# Mutational analysis of a nanobody designed against a rhodanese-related sulfurtransferase

The target is a putative rhodanese-related sulfurtransferase from Campylobacterales. The site addressed by the binder, a nanobody (VHH), comprises a helical surface and adjoining loops.

Target sequence: MNKLINLYPNEVEKLIDKNIIMIDVRRESEFYSTGIIKNSIPLTFFDDFGNYDIENWMNEFQKYVKSKDQEFVLICAHANRTRSIGNFLIDQGYTNVSHLYGGIAYWLDEGKETLAYKKS

Starting nanobody: AVQLQASGGGFVQPGGSLRLSCAASGFTSSIYYMGWFRQAPGKEREFVSAISLRSGNTYYADSVKGRFTISRDNSKNTVYLQMNSLRAEDTATYYCAAAQFWDYEKLGKSYWGQGTQVTVSS

In silico complex, binder last:
Amino acid sequence: MNKLINLYPNEVEKLIDKNIIMIDVRRESEFYSTGIIKNSIPLTFFDDFGNYDIENWMNEFQKYVKSKDQEFVLICAHANRTRSIGNFLIDQGYTNVSHLYGGIAYWLDEGKETLAYKKS
Amino acid sequence: AVQLQASGGGFVQPGGSLRLSCAASGFTSSIYYMGWFRQAPGKEREFVSAISLRSGNTYYADSVKGRFTISRDNSKNTVYLQMNSLRAEDTATYYCAAAQFWDYEKLGKSYWGQGTQVTVSS
């Protein structure tokens, strides 16, 4: 019954300073290319070849999202990866899964800001 | 190893029905989805339907929504595809698949059965 929630750029912008977990699932090269949304957490899901490690990704994800009903927002470039990952998380029992509609591309097209990515 | 056996294909007139079955063995805890693709001659293999083995949530290609129903018998590790209101364009080889990750046409680590032929002829 739970469905992936679409959040438009203006809705996500309102969440930036509200301690809502935002996970950017893009590759590191994409973080450098566009920057990242303020307070978002870079946590790459698919590498350059489309490979992934669900168990390791889930272990890292669960450090930030600690209960099945905790709200969080997924971010990728165009919302295609986040549709896939979001539906997977819903199928794993997460009940409050949102993603950025249109991804970073739409965010930027709407004139919203990103911050330069600094690897640490 | 995961093995998948698909069955239930055949010849049917337009408007008719068929039920495909896919029996799985050798499952691991990391397989979360089962479902179907199809491939007509000269075309790319296309997604038909999938079901989450944990949640029971179902997914359909737009071309089959309302006509096809995927279901599962967990006690037998078998999935079914009930195909109603069949059309000539549904003619294809249907392949059962099981996958760790499934998003419509995109699968992660996956296992595939032999195809079963569905022919809809008027």
């Amino acid at each position: 019954m739970n469905k992936l929630i679409n959040l438009y750029p203006n809705e996500v912008e309102k969440l930036i300073d509200k301690n809502i977990i935002m996970i950017d699932v893009r590759r590191e090269s994409e973080f450098y290319s566009t920057g990242i949304i303020k307070n978002s957490i870079p946590l790459t899901f698919f590498d350059d070849f489309g490979n992934y490690d669900i168990e390791n990704w889930m272990n890292e994800f669960q450090k930030y999202v600690k209960s099945k009903d905790q709200e969080f927002v997924l971010i990728c470039a165009h919302a295609n990866r986040t549709r896939s990952i979001g539906n997977f998380l819903i199928d794993q029992g997460y009940t409050n899964v949102s993603h950025l509609y249109g991804g970073i591309a739409y965010w930027l097209d709407e004139g919203k800001e990103t911050l330069a990515y600094k690897k640490s | 190893a995961v093995q998948l056996q698909a069955s239930g294909g055949g010849f049917v007139q337009p408007g008719g029905s068929l039920r495909l079955s896919c029996a799985a063995s050798g499952f691991t805890s990391s397989i979360y989805y089962m479902g179907w693709f199809r491939q007509a001659p000269g075309k790319e293999r296309e997604f038909v339907s999938a079901i989450s083995l944990r949640s029971g949530n179902t997914y359909y290609a737009d071309s089959v929504k309302g006509r096809f129903t995927i279901s599962r018998d967990n006690s037998k590790n078998t999935v079914y595809l009930q195909m109603n209101s069949l059309r000539a364009e549904d003619t294809a080889t249907y392949y059962c698949a099981a996958a760790q990750f499934w998003d419509y046409e995109k699968l992660g680590k996956s296992y595939w059965g032999q195809g079963t032929q569905v022919t809809v002829s008027s």

On the target, a helix presents R83, S84, I85, N87, F88, D91 and Q92, with F45, F46, Y52 and I54 nearby. Numbering is sequential along each chain and follows no antibody scheme. All structures and outcomes are computed, and none has been checked by experiment. Each variant is made from, and compared with, the best design so far, termed the baseline.

## S55H/Y59F/K106F

Binder S55 and Y59, in CDR2, both hydrogen-bond to target D91, whereas K106 in CDR3 has no steady partner. The triple mutation is predicted to be severely damaging, and no reliable binding pose emerges. Removing both hydroxyls from around D91 is a plausible cause, although the mutations cannot be separated.

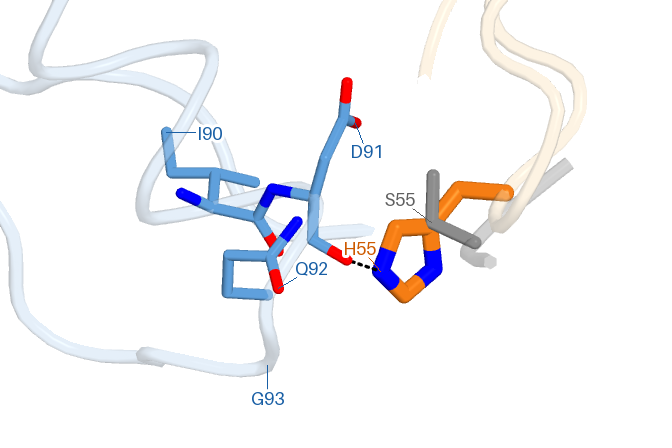
Binder S55H beside target I90, D91, Q92 and G93, with the old side chain in gray, the new one in orange and target residues in blue. These views use one predicted model apiece and draw its polar contacts as dashes; some don't hold up in repeat predictions, and the text doesn't count them.

## R54K/Q100E

R54 in CDR2 hydrogen-bonds to and rests against target Q92, while Q100 in CDR3 hydrogen-bonds to target Y52 and contacts I54. Predicted affinity is higher, and this variant becomes the baseline. K54 stays against Q92, E100 only grazes the target, and binder N57 gains contact with target M1. These contacts do not explain the gain, particularly as K54 lies near the like charge of target K68.

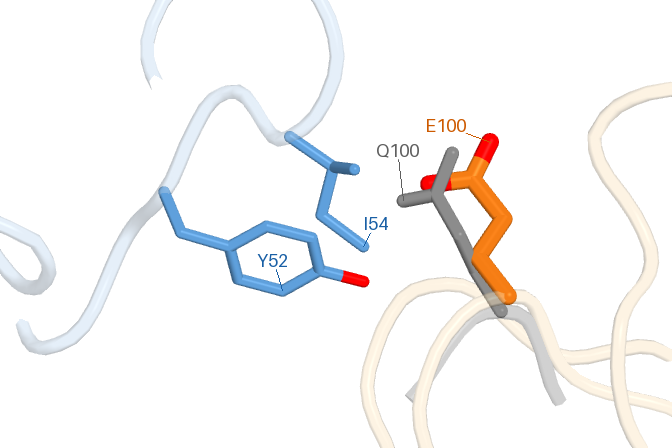
Binder Q100E with target Y52 and I54.

## G108F

G108, in CDR3, has no side chain and merely brushes target Y52. With phenylalanine here the modelled interface improves, and the mutation is carried forward. The new ring lies against target F46 and Y52, and binder E100 and F101 also gain packing with Y52. Burial of this aromatic surface probably outweighs the loss of binder D103's salt bridge to target R83 and its contacts with S84.

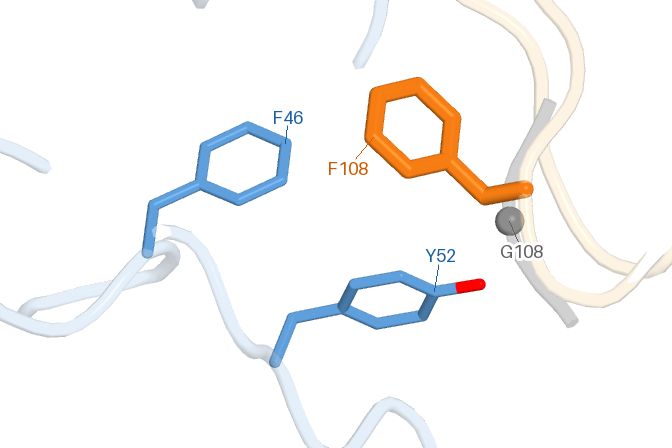
Binder G108F with target F46 and Y52.

## Y32S/S55R/E100Q

In the baseline, Y32 of CDR1 leans on target F88 and Q92, S55 hydrogen-bonds to target D91, and E100 hydrogen-bonds to target Y52 while touching I54. The variant underperforms in silico by a wide margin and cannot be placed reliably. Arginine could complement the charge of D91, but may be too long for the space serine occupies; the other mutations may also contribute.

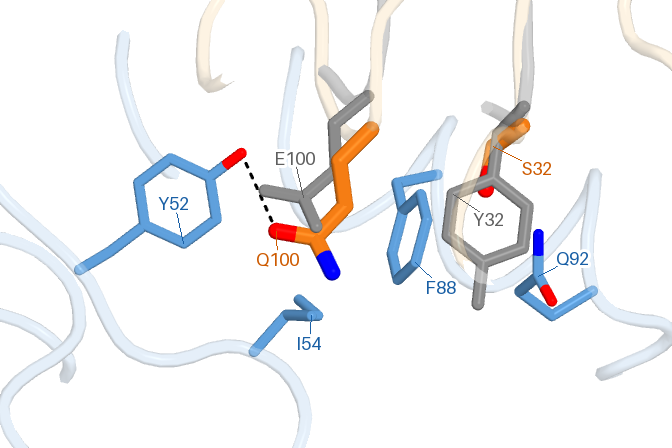
Binder E100Q and Y32S with target Y52, I54, F88 and Q92.

## Y59K

The hydroxyl of binder Y59 forms a hydrogen bond with target D91. Predicted affinity is much lower with lysine, and the complex has no well-defined pose. This single mutation shows that an opposite charge need not replace a neutral partner of an aspartate. The rigid tyrosine ring probably positions its donor group in a way that a flexible chain cannot.

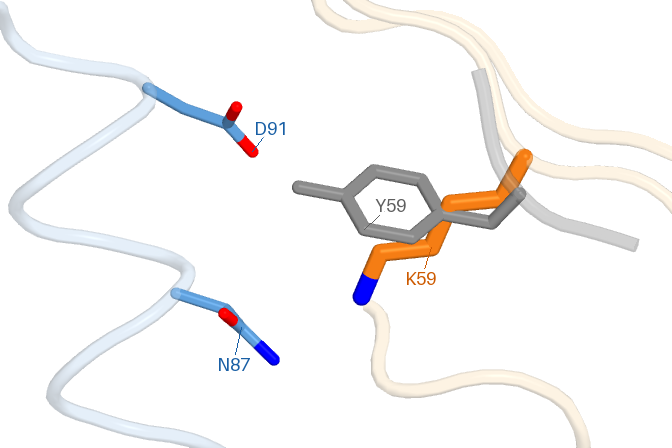
Binder Y59K with target N87 and D91.

## Y32W/Y33H

Both CDR1 tyrosines contact target F88; Y32 also meets Q92, and Y33 packs against and hydrogen-bonds to D91. The modelled interface deteriorates sharply, leaving no dependable pose. Although both replacements are aromatic, histidine may be too short to reach D91, or tryptophan may crowd the helix.

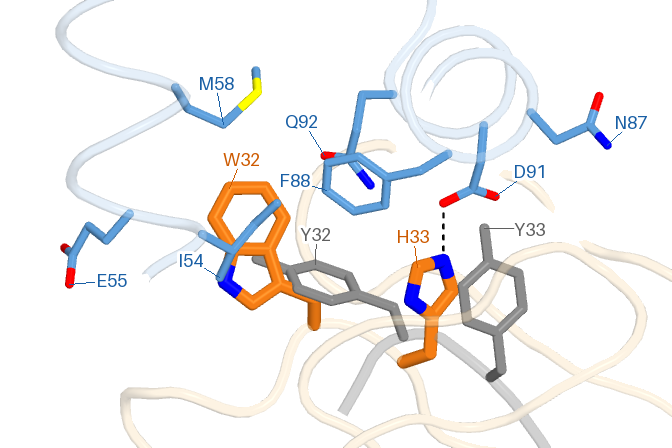
Binder Y32W and Y33H with target residues including N87, F88, D91 and Q92.

## K54R/Y104L

Binder K54 hydrogen-bonds to target Q92, and Y104 in CDR3 lies across target R83 and S84 with a hydrogen bond to N87. Together the mutations are predicted to be strongly damaging. R54 makes only glancing contact with D91 and Q92, while L104 keeps the packing but cannot bond to N87. The loss of polar contacts at either position could be responsible.

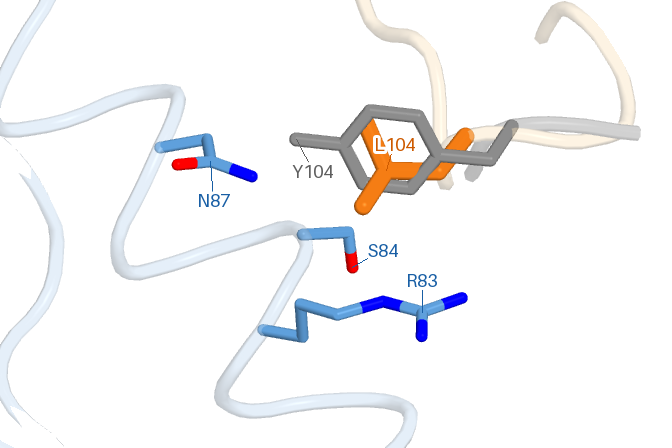
Binder Y104L with target R83, S84 and N87.

## Y33I/F101V

Binder Y33 engages target F88 and D91, while F101 sits in a largely hydrophobic pocket formed by target F45, F46, Y52, I54, S84, I85 and F88. Predicted affinity is far lower, and no trustworthy pose is obtained. Isoleucine cannot hydrogen-bond to D91 and valine may underfill the pocket, so either change could account for the result.

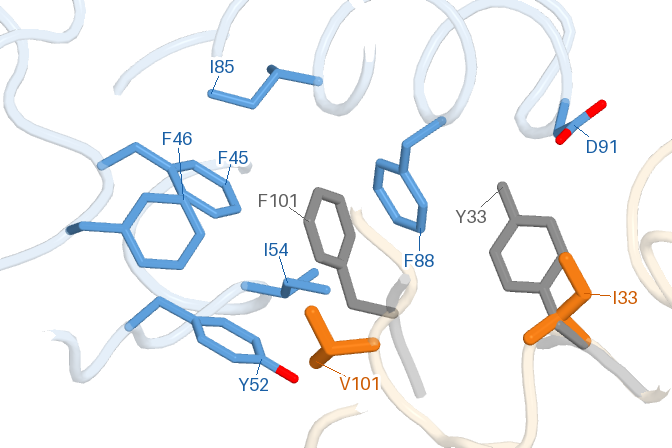
Binder F101V and Y33I, laid onto the earlier design's pose, with target F45, F46, Y52, I54, I85, F88 and D91.

## Y32T/F101I/K106G

Binder Y32 rests on target F88 and Q92, F101 occupies the hydrophobic pocket, and K106 makes no persistent contact. This variant outperforms the baseline in silico and replaces it. I101 keeps the pocket contacts except F46, T32 only skims F88, and G106 remains without a partner.

Elsewhere, binder Y33 gains a hydrogen bond to the backbone of target N87, and Y59 settles against N87 and D91. Target Y52 loses its hydrogen bond with E100 and its packing with F108 and K109. Smaller side chains may let the nanobody seat more closely on the helix, but no single mutation can be credited.

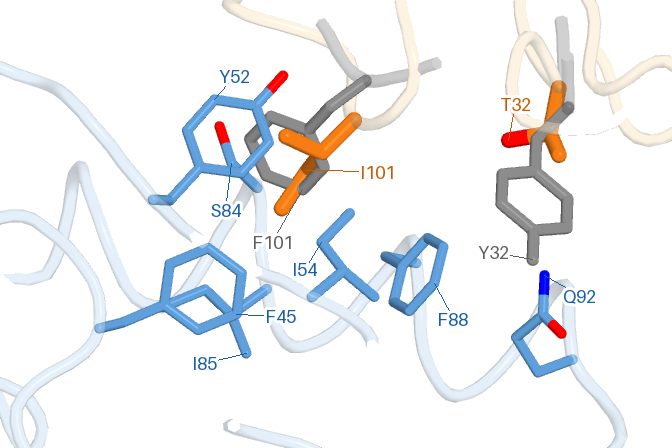
Binder F101I and Y32T with target F45, Y52, I54, S84, I85, F88 and Q92.

## E100H/W102R/Y104L

Within CDR3, E100 contacts target Y52 and I54, W102 makes a backbone hydrogen bond to target S84, and Y104 spans target R83, S84 and N87. A large deterioration of the modelled interface follows, and the pose becomes uncertain. Leucine again removes the hydroxyl that bonds to N87, and the altered charge and shape at positions 100 and 102 may disturb the loop around I101.

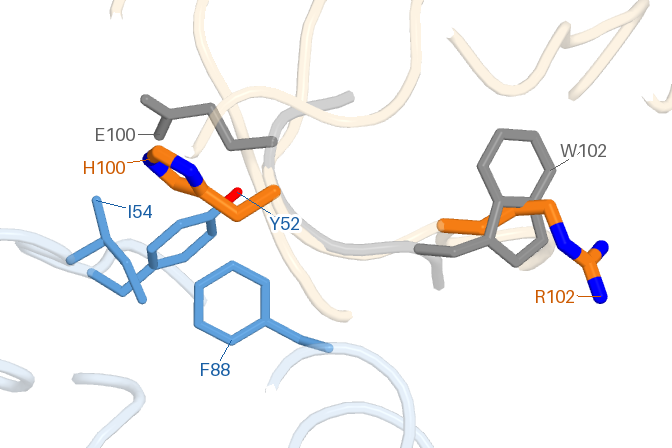
Binder E100H and W102R with target Y52, I54 and F88.

## S55H/T58W/E100N

Binder S55 hydrogen-bonds to target D91, T58 scarcely reaches target M1, and E100 lies against target Y52 and I54. The combination is predicted to be highly damaging, with no settled pose. This fits a need for a small residue at position 55, although larger ones have appeared there only alongside other mutations.

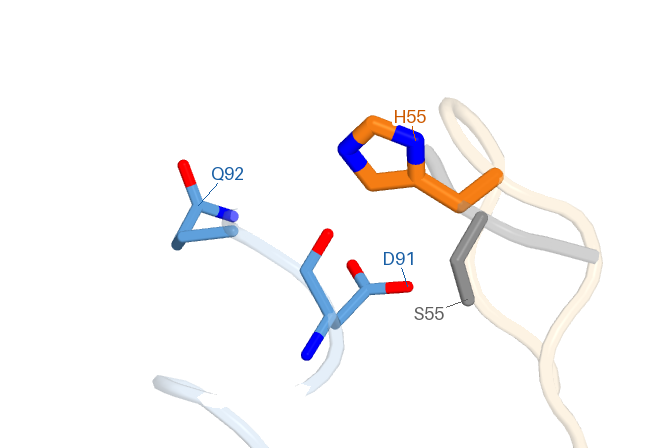
Binder S55H with target D91 and Q92.

## K54R/E100Q/Y104F

These conservative mutations affect binder K54, against target Q92; E100, against target Y52 and I54; and Y104, which hydrogen-bonds to target N87. Predicted affinity is lower. R54 gains hydrogen bonds to Q92 and the D91 backbone, and Q100 and F104 preserve their packing, but the bond from position 104 to N87 disappears. Binder Y33 also loses its bond to the N87 backbone, Y59 its packing with D91, and I101 its contact with I54. These losses apparently outweigh the new bonds.

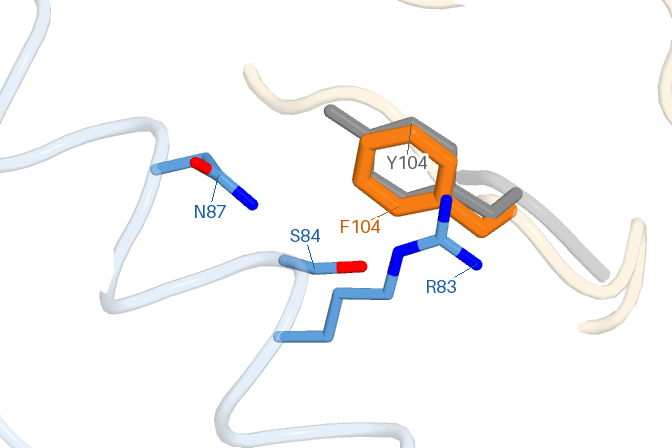
Binder Y104F with target R83, S84 and N87.

## K54R

Binder K54, which rests against target Q92, here reverts to arginine on its own. The mutation is predicted to be tolerated, with essentially no change, and the baseline keeps lysine. Arginine makes the same contact. By inference, the earlier losses involving K54R owe more to the accompanying mutations, and the gain from R54K/Q100E more to Q100E, although the backgrounds are not all identical.

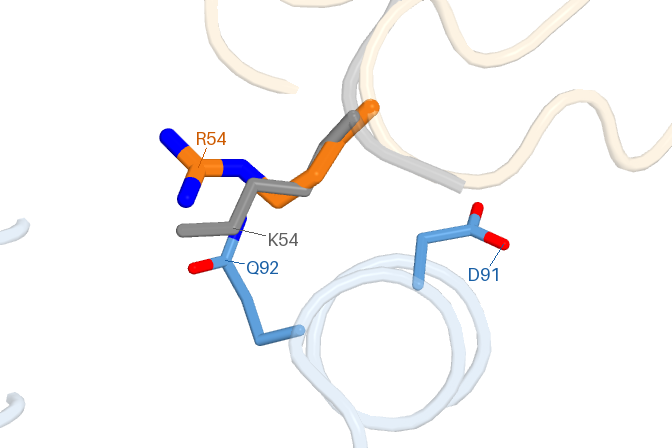
Binder K54R with target D91 and Q92.

## I101L

Binder I101 contacts target F45, Y52, I54, S84, I85 and F88. Its isomer leucine greatly underperforms in silico. L101 reaches only F45, F46 and F88. Binder F108 and K109 gain contacts with target Y52, but Y33, K54 and Y59 each lose an interaction with the helix. Because side-chain size is unchanged, the position of the branch probably determines both the fit in the pocket and how the nanobody sits.

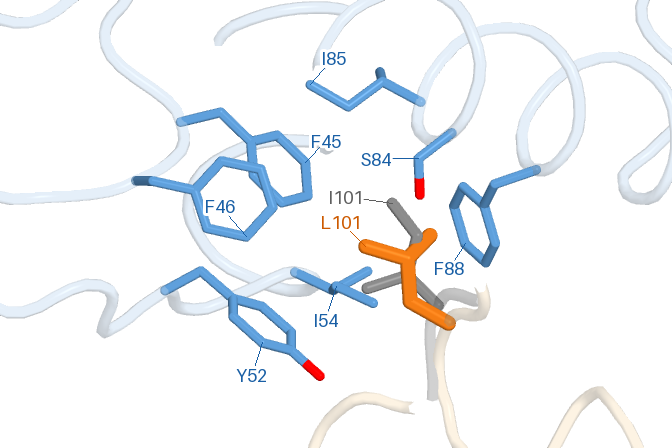
Binder I101L with target F45, F46, Y52, I54, S84, I85 and F88.

## Y33G

Binder Y33 lies against target F88 and D91 and hydrogen-bonds to both D91 and the N87 backbone. Without this side chain, predicted affinity is much lower and no reliable pose remains. The tyrosine probably anchors CDR1 through both ring and hydroxyl, consistent with the earlier variants containing Y33H or Y33I. Glycine may also loosen the loop.

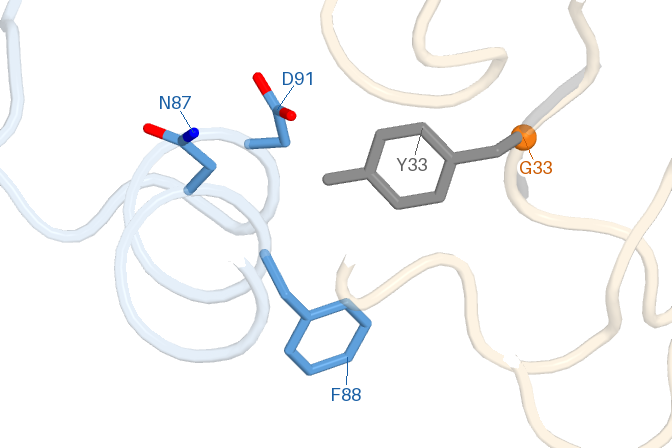
Binder Y33G, laid onto the earlier design's pose, with target N87, F88 and D91.

## S55R/E100Q/I101F

Binder S55 bonds to target D91, E100 touches target Y52 and I54, and I101 fills the pocket. The modelled interface deteriorates markedly, and the nanobody cannot be positioned with confidence. Q100 and F101 both formed defined contacts in the starting design, so crowding by R55 is the likeliest cause, though the reversions may add to it.

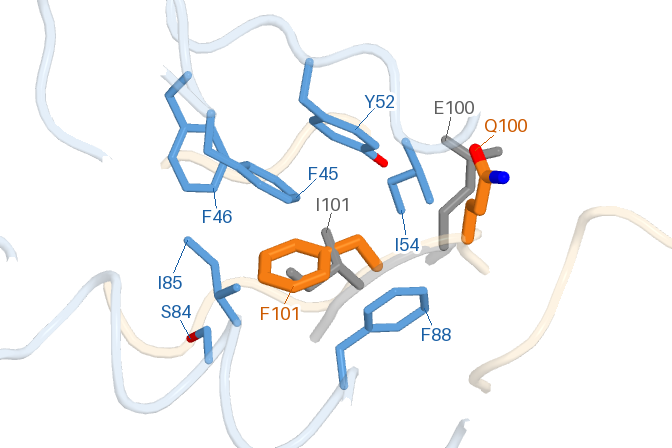
Binder I101F and E100Q with target F45, F46, Y52, I54, S84, I85 and F88.

## Final design: Y32T/R54K/Q100E/F101I/K106G/G108F

The best design combines R54K/Q100E, G108F and Y32T/F101I/K106G. Its predicted affinity is far higher than that of the starting nanobody, and its interface is modelled with confidence.

Final sequence: AVQLQASGGGFVQPGGSLRLSCAASGFTSSITYMGWFRQAPGKEREFVSAISLKSGNTYYADSVKGRFTISRDNSKNTVYLQMNSLRAEDTATYYCAAAEIWDYEGLFKSYWGQGTQVTVSS

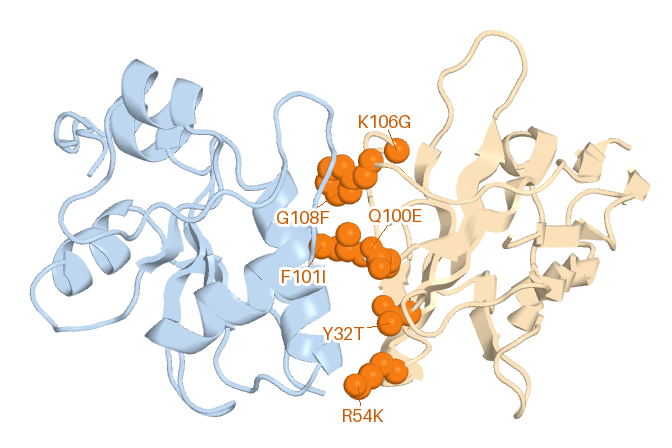
The final complex, with the target in pale blue, the binder in pale orange and side chains that differ from the start as orange spheres.

The predictions favor a binder that surrounds target D91 with neutral polar side chains, here Y33, S52, S55, N57 and Y59. Single mutations support tyrosine at 33 and 59, while the case for a small serine at 55 rests on combined variants. Binder Y104 adds a hydrogen bond to target N87, and every variant lacking it fares worse, though none changes it alone.

On the hydrophobic side of the site, the models prefer isoleucine at binder position 101, with phenylalanine workable in earlier designs, and reward phenylalanine at 108 against target F46. Glutamate at 100 appears favored on indirect evidence. Position 54 accepts lysine or arginine, and positions 32 and 106 need not be large in the final context.

The predictions argue against leucine at 101, against removing the hydroxyl-bearing residues that face target N87 and D91, and against placing bulky or basic residues at 55 or 59 merely because D91 is acidic.